How can an antibody grip a surface that mixes oily side chains, charges and a polar loop? It has to cover nonpolar groups while replacing the hydrogen bonds that polar groups lose when water is pushed aside. That is the problem posed by a site on a SMI1 / KNR4 family (SUKH-1) protein from Winogradskyella jejuensis.

Target: MTDEGISEKEIMQLEEFFNKGNEFPQVLRELLFLSGKFCNFLDYGIYDSQMEMQIEERKELLTLRGFSISRPHYFVCLASQGLPLFLYLDEGNNPDLYQISNHLTKESHSRNLGDSLKTLINHRIEKCKSGYNPF

Starting antibody Fv: VH: DVQLQESGPSLVKPSQTLSLTCSVTGDSVSNGAWSWIRKFPGNRLEYMGYVRNTGITVYNPSLKSRISITRDTSKNQYYLDLNSVTTEDTATYYCANLGLDYWGQGTLVTVSA VL: DIVLTQSPATLSVTPGNSVSLSCRASQSVSLLLHWYQQKSHESPRLLIKYAFELQSGIPSRFSGSGSGTDFTLSINSVETEDFGMYFCQQPKSGSSTFGGGTKLEIK

Here is the predicted structure of the unmutated complex.
Amino acid sequence: MTDEGISEKEIMQLEEFFNKGNEFPQVLRELLFLSGKFCNFLDYGIYDSQMEMQIEERKELLTLRGFSISRPHYFVCLASQGLPLFLYLDEGNNPDLYQISNHLTKESHSRNLGDSLKTLINHRIEKCKSGYNPF
Amino acid sequence: DVQLQESGPSLVKPSQTLSLTCSVTGDSVSNGAWSWIRKFPGNRLEYMGYVRNTGITVYNPSLKSRISITRDTSKNQYYLDLNSVTTEDTATYYCANLGLDYWGQGTLVTVSA
Amino acid sequence: DIVLTQSPATLSVTPGNSVSLSCRASQSVSLLLHWYQQKSHESPRLLIKYAFELQSGIPSRFSGSGSGTDFTLSINSVETEDFGMYFCQQPKSGSSTFGGGTKLEIK
Repeated sequence: MTDEGISEKEIMQLEEFFNKGNEFPQVLRELLFLSGKFCNFLDYGIYDSQMEMQIEERKELLTLRGFSISRPHYFVCLASQGLPLFLYLDEGNNPDLYQISNHLTKESHSRNLGDSLKTLINHRIEKCKSGYNPF
Repeated sequence: DVQLQESGPSLVKPSQTLSLTCSVTGDSVSNGAWSWIRKFPGNRLEYMGYVRNTGITVYNPSLKSRISITRDTSKNQYYLDLNSVTTEDTATYYCANLGLDYWGQGTLVTVSA
Repeated sequence: DIVLTQSPATLSVTPGNSVSLSCRASQSVSLLLHWYQQKSHESPRLLIKYAFELQSGIPSRFSGSGSGTDFTLSINSVETEDFGMYFCQQPKSGSSTFGGGTKLEIK
């Protein structure tokens, strides 16, 4: 199945809801424009849209784990076993990736994975070229 | 702490331009996006439009030919101009951030001959 | 345009009783529905975002539920400071619309 992006208007709408109307990091904007509706190497779950994924993941975090992330952030995809990967929207054009921890504390809800968004994308693309299923 | 304050005339004659200023403190108009909303007699609210930090504007289609929202970052203000007003434009006008979690106090503008 | 129909238009309640206010959308808005309170001579105050998310500083007696086309704002044990107007909003900028409001008044 071919990757499918979302429109600039839809990206602007996400920026309005989750980044106070400020533009998203460049790598995130490019990812959404090229692959935001369907992506062969990122798991967007069963959600009908990026907007739905953002709201439902926030709702799940609050209702099931009792926690909200206060800094501007964006859930990029679901990882194995449904733990989301996210980024902060105030870390420049190629932000680092974070993962929600299995064991939340008030001071430690997530960890930095040590890789940027661009690094994840390139790694997943290379795995797909070799015939590996990244899911 | 973000605060917004509307200012401008309380009375405008039909066919003139209604011009309002929103003064912002506690945040920069260069950050995010900034809205105008109005409330008509009878408690009907209407979202009018906004301006983004990039200068991009989005307007309610019903107002698109008459509305202009601009900003002045040096004064930390943004503005509403509504052209060719009629008595139907009599309302309380509010400025607010895009998320509508910070509102000004509102200013009543009456359009009357 | 998405039309939001709020009911009832006026709701009279004795303090201490609980109430539910309805907002119905003409087409699905998923969870994209916000609730506001406006008391006499005040600006609107955001109560709930995304149908469910209670805003900071809003008393826990307020809650929201629903998705799609049917939404409810609930107030458990109404207090005298709760009287006023309540509005729902579908917040897509440029096409954002508000409901006609529900007036909550003392019985």

Numbering runs sequentially along each chain, not by an antibody scheme. Binder residues are marked heavy-chain or light-chain, and the rest belong to the target. The site combines helical residues, including E15, E16, F17 and I55, with a loop from K20 to E23. Every structure and change in binding here is predicted, not measured. Each step mutates the incumbent, the best design so far, and is compared with it.

Heavy-chain G32, in CDR-H1, hydrogen-bonds through its backbone to target N22. Is G32S worth making?

Prediction: Probably not; binding falls sharply, and the variant has no reliable placement on the target. Serine could offer the same backbone bond, so the contacts leave the loss unexplained.

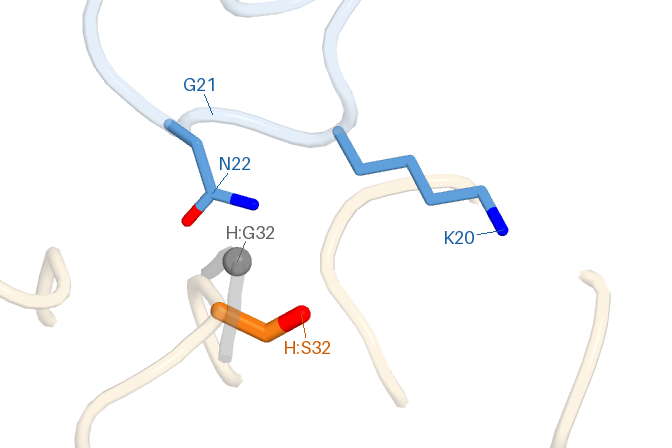
Heavy-chain G32S near target K20, G21 and N22, with the old side chain gray, the new one orange and the target blue. These views use one predicted model apiece and draw its polar contacts as dashes; only those that persist from model to model count as bonds in the text.

Light-chain L32, in CDR-L1, rests against target F17, M51 and I55. Is binding tighter or looser after L32W?

Prediction: Much looser, with no dependable model of the complex. Leucine already meets three nonpolar neighbors, and a broad, rigid indole may not fit among them.

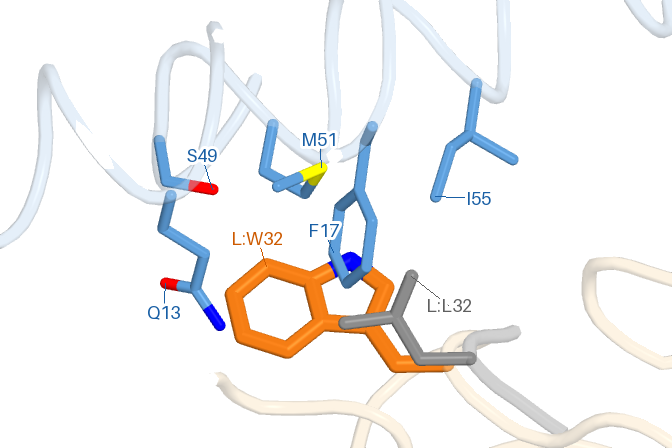
Light-chain L32W beside target Q13, F17, S49, M51 and I55.

Light-chain P91, in CDR-L3, lies against target F17. Would you classify P91W as affinity-enhancing, affinity-reducing or neutral?

Prediction: Roughly neutral, so the incumbent stays. Tryptophan also meets F17, while light-chain K92 loses touch with target Q13. One nonpolar ring apparently serves about as well as another.

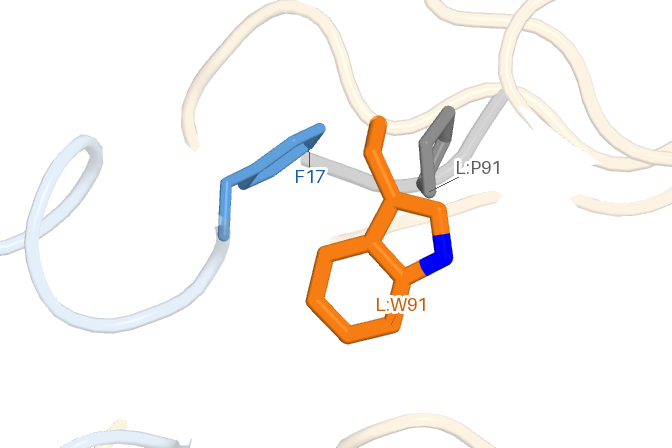
Light-chain P91W beside target F17.

Back at heavy-chain G32, with its backbone bond to target N22, is G32Q worthwhile?

Prediction: Probably, yes; binding improves, and this becomes the incumbent. Glutamine gives up that bond and leans on target K20. Heavy-chain N31 now bonds to N22 through backbone, and heavy-chain R52 gains a hydrogen bond to the M12 backbone and contact with G21. Glutamine may reach K20 where serine is too short, though that does not account for the size of serine's loss.

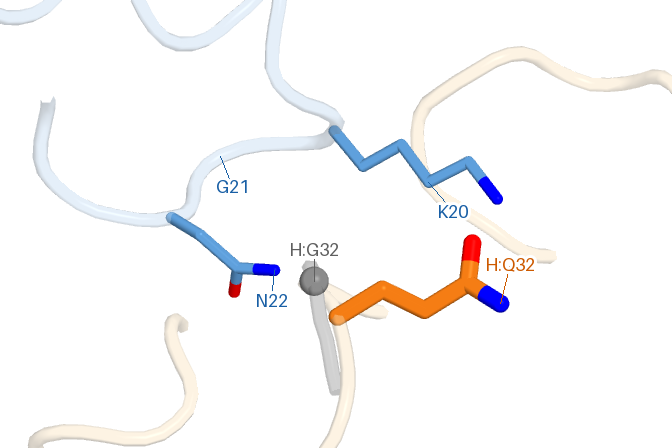
Heavy-chain G32Q near target K20, G21 and N22.

Heavy-chain R52, in CDR-H2, forms a salt bridge with target E15 and both touches and hydrogen-bonds to the backbones of M12 and G21, although the like charge of R29 is close. Does R52I tighten or loosen binding?

Prediction: It loosens it greatly, leaving the binding mode uncertain. Isoleucine has neither charge nor side-chain hydrogen-bond donors, and losing those probably outweighs any relief from R29.

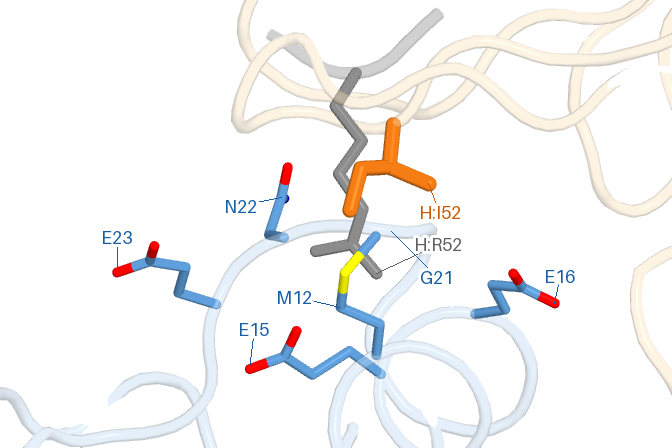
Heavy-chain R52I, overlaid on the earlier design's pose, with target M12, E15, E16, G21, N22 and E23.

Heavy-chain L98, in CDR-H3, sits against target E16. Is L98T affinity-enhancing, affinity-reducing or neutral?

Prediction: Strongly affinity-reducing, and no trustworthy complex emerges. A charged residue like glutamate still has a hydrocarbon stem, which the smaller, more polar threonine probably covers poorly.

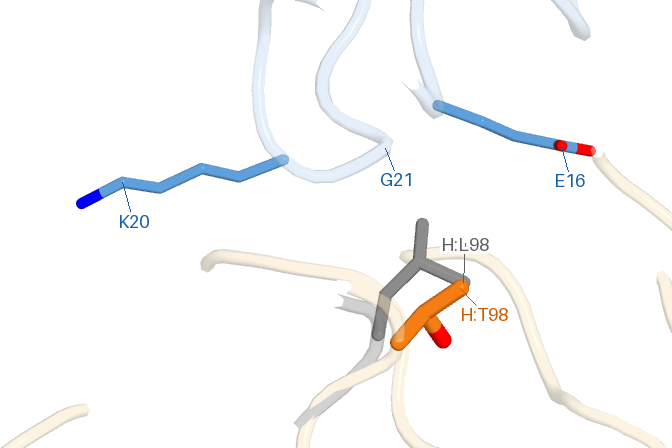
Heavy-chain L98T, overlaid on the earlier design's pose, with target E16, K20 and G21.

Is it worth trying L98I on that same heavy-chain leucine against target E16?

Prediction: Probably, yes; a gain is expected, and the mutation is carried forward. Isoleucine contacts both E16 and K20, and light-chain K92 picks up target F17. Like threonine, it branches near the backbone, so its advantage likely comes from keeping leucine's nonpolar bulk in a better-fitting shape.

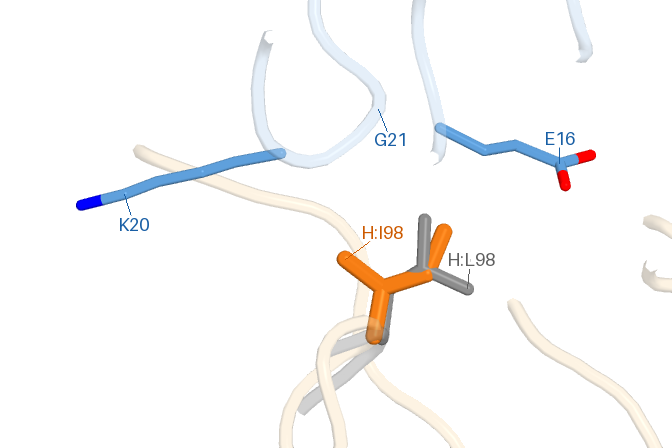
Heavy-chain L98I with target E16, K20 and G21.

Heavy-chain A33, in CDR-H1, shares a backbone-to-backbone hydrogen bond with target K20. Tighter or looser after A33S?

Prediction: Far looser, with no clear docking position. Where backbones approach this closely, an added hydroxyl may lack room or a partner, though the contacts cannot confirm it.

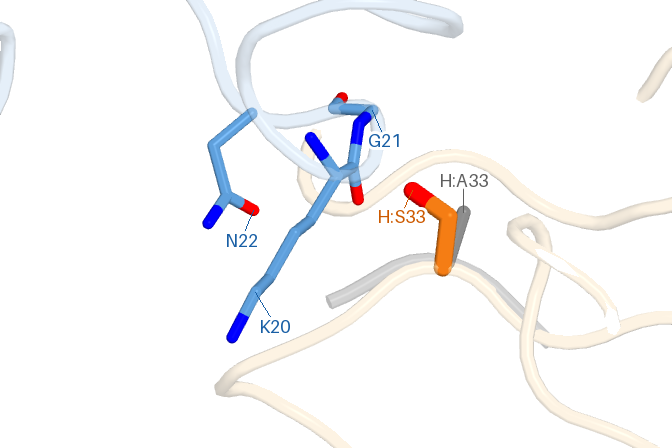
Heavy-chain A33S, overlaid on the earlier design's pose, with target K20, G21 and N22.

Return to heavy-chain R52, which pairs with target E15 and bonds to the M12 and G21 backbones. How would you classify R52Q for affinity?

Prediction: Strongly affinity-reducing, with the binder's placement in doubt. Glutamine can donate hydrogen bonds but is shorter and uncharged. Taken with isoleucine, this suggests that the position needs arginine's reach and charge.

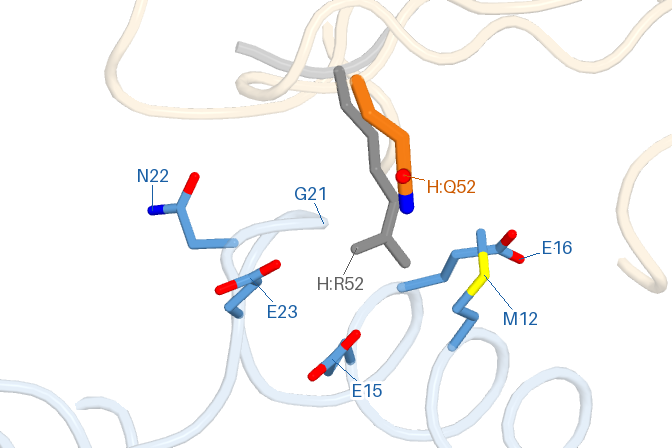
Heavy-chain R52Q with target M12, E15, E16, G21, N22 and E23.

Light-chain S30, in CDR-L1, only grazes target E52. Is S30R worth it?

Prediction: Probably not; binding falls, even though arginine forms salt bridges with target D48 and E52. At the edge of an interface, such pairs may not repay the cost of shedding water and immobilizing a long side chain.

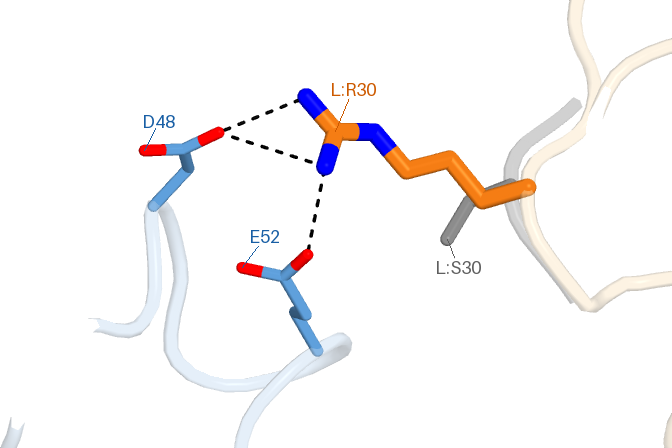
Light-chain S30R with target D48 and E52.

Heavy-chain Y50, in CDR-H2, lies against target E16 and hydrogen-bonds to it. Would Y50K bind more tightly or more loosely?

Prediction: Much more loosely, and no convincing arrangement is found. Lysine complements glutamate's charge, but a flexible chain probably cannot replace a ring that both covers E16 and holds a hydroxyl in position.

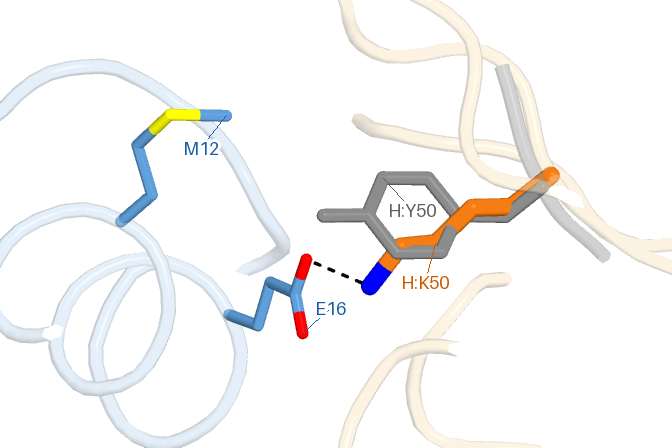
Heavy-chain Y50K with target M12 and E16.

Consider light-chain P91 again, against target F17. Does P91E enhance affinity, reduce it or leave it alone?

Prediction: It reduces it greatly. Glutamate still meets F17 and adds a backbone hydrogen bond with target Q13, but light-chain K92 loses F17 and light-chain S93 loses its hydrogen bond to E16. Tryptophan's bulk is tolerated, so the likelier trouble is negative charge beside a phenyl ring and near E16.

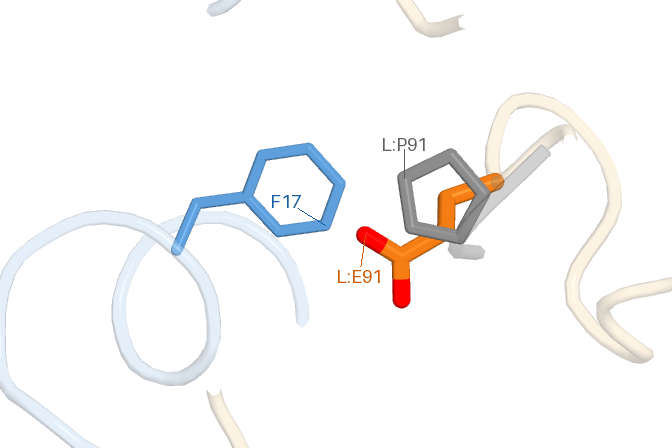
Light-chain P91E beside target F17.

Heavy-chain I56, in CDR-H2, just brushes target M12. Is there anything to gain from I56V?

Prediction: Not for binding; little change is expected, and isoleucine stays. Valine brushes M12 too, and so marginal a contact probably hardly depends on one methyl group.

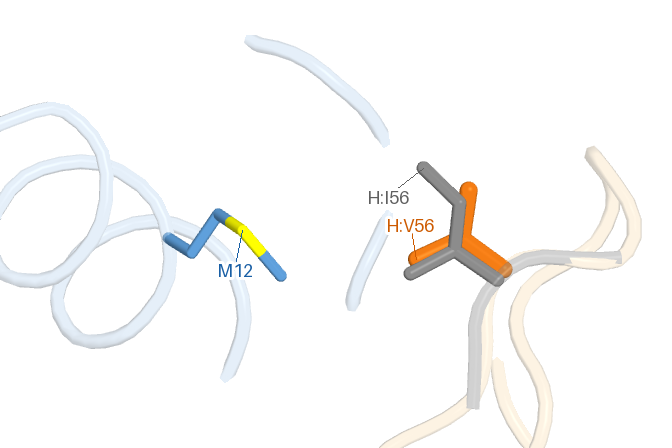
Heavy-chain I56V beside target M12.

Light-chain Y50, in CDR-L2, presses against target F17 and I55. Tighter or looser after Y50F?

Prediction: Tighter, giving a new incumbent. Phenylalanine keeps both contacts and adds target F18. The hydroxyl has no modelled hydrogen bond to the target, so removing it plausibly lets the ring settle into this oily patch.

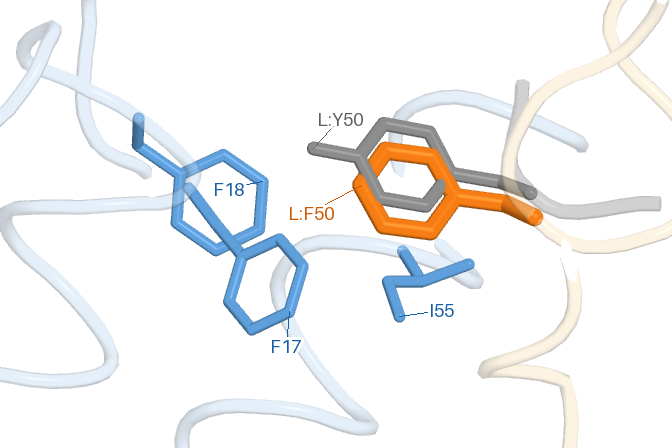
Light-chain Y50F with target F17, F18 and I55.

With light-chain P91 still resting on target F17, is P91G affinity-enhancing, affinity-reducing or neutral?

Prediction: Affinity-reducing, so proline stays. Glycine scarcely reaches F17, and light-chain K92 loses its own contact with that ring. All three substitutions here are consistent with a need for nonpolar cover over F17.

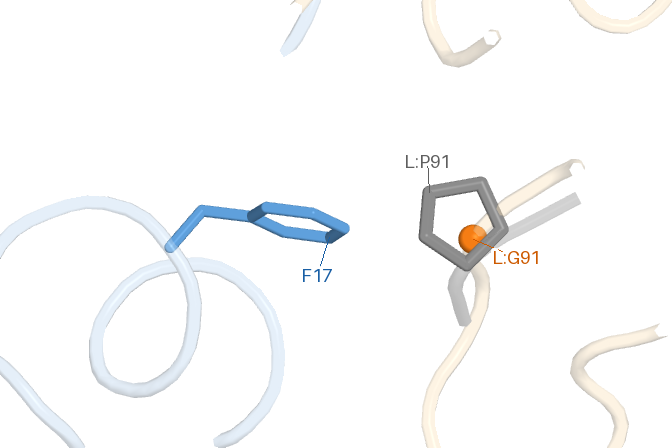
Light-chain P91G beside target F17.

The best design overall carries heavy-chain G32Q/L98I and light-chain Y50F. It is predicted to bind far better than the start, with a confidently modelled interface.

Final sequence: VH: DVQLQESGPSLVKPSQTLSLTCSVTGDSVSNQAWSWIRKFPGNRLEYMGYVRNTGITVYNPSLKSRISITRDTSKNQYYLDLNSVTTEDTATYYCANIGLDYWGQGTLVTVSA VL: DIVLTQSPATLSVTPGNSVSLSCRASQSVSLLLHWYQQKSHESPRLLIKFAFELQSGIPSRFSGSGSGTDFTLSINSVETEDFGMYFCQQPKSGSSTFGGGTKLEIK

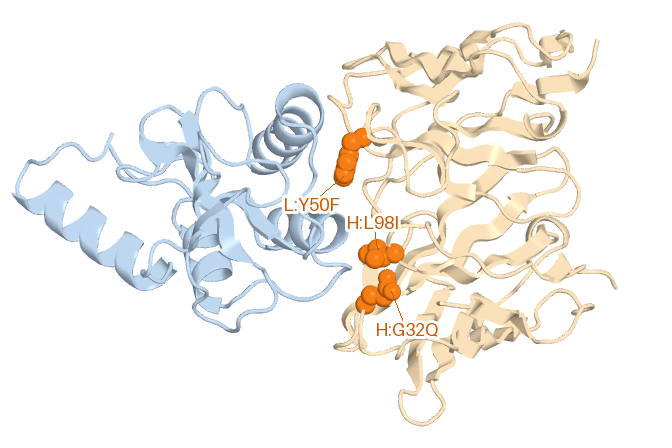
The final complex, with the target pale blue, the binder pale orange and the side chains that differ from the start as orange spheres.

So what does this target want? Over its F17, F18, M51 and I55 patch, the predictions favor fitted nonpolar side chains: leucine at light-chain 32, phenylalanine at light-chain 50, and proline or tryptophan at light-chain 91. Around E15, E16 and the loop, they favor arginine at heavy-chain 52 for its salt bridge and hydrogen bonds, tyrosine at heavy-chain 50 for E16, and alanine at heavy-chain 33 for the close backbone pairing. Glutamine at heavy-chain 32 and isoleucine at heavy-chain 98 supply cover for K20.

The predictions argue against tryptophan at light-chain 32, glutamate or glycine at light-chain 91, and small hydroxyl-bearing residues at heavy-chain 32, 33 and 98. They also discourage adding positive charge just because an acid is near: at light-chain 30 and heavy-chain 50, it weakens modelled binding.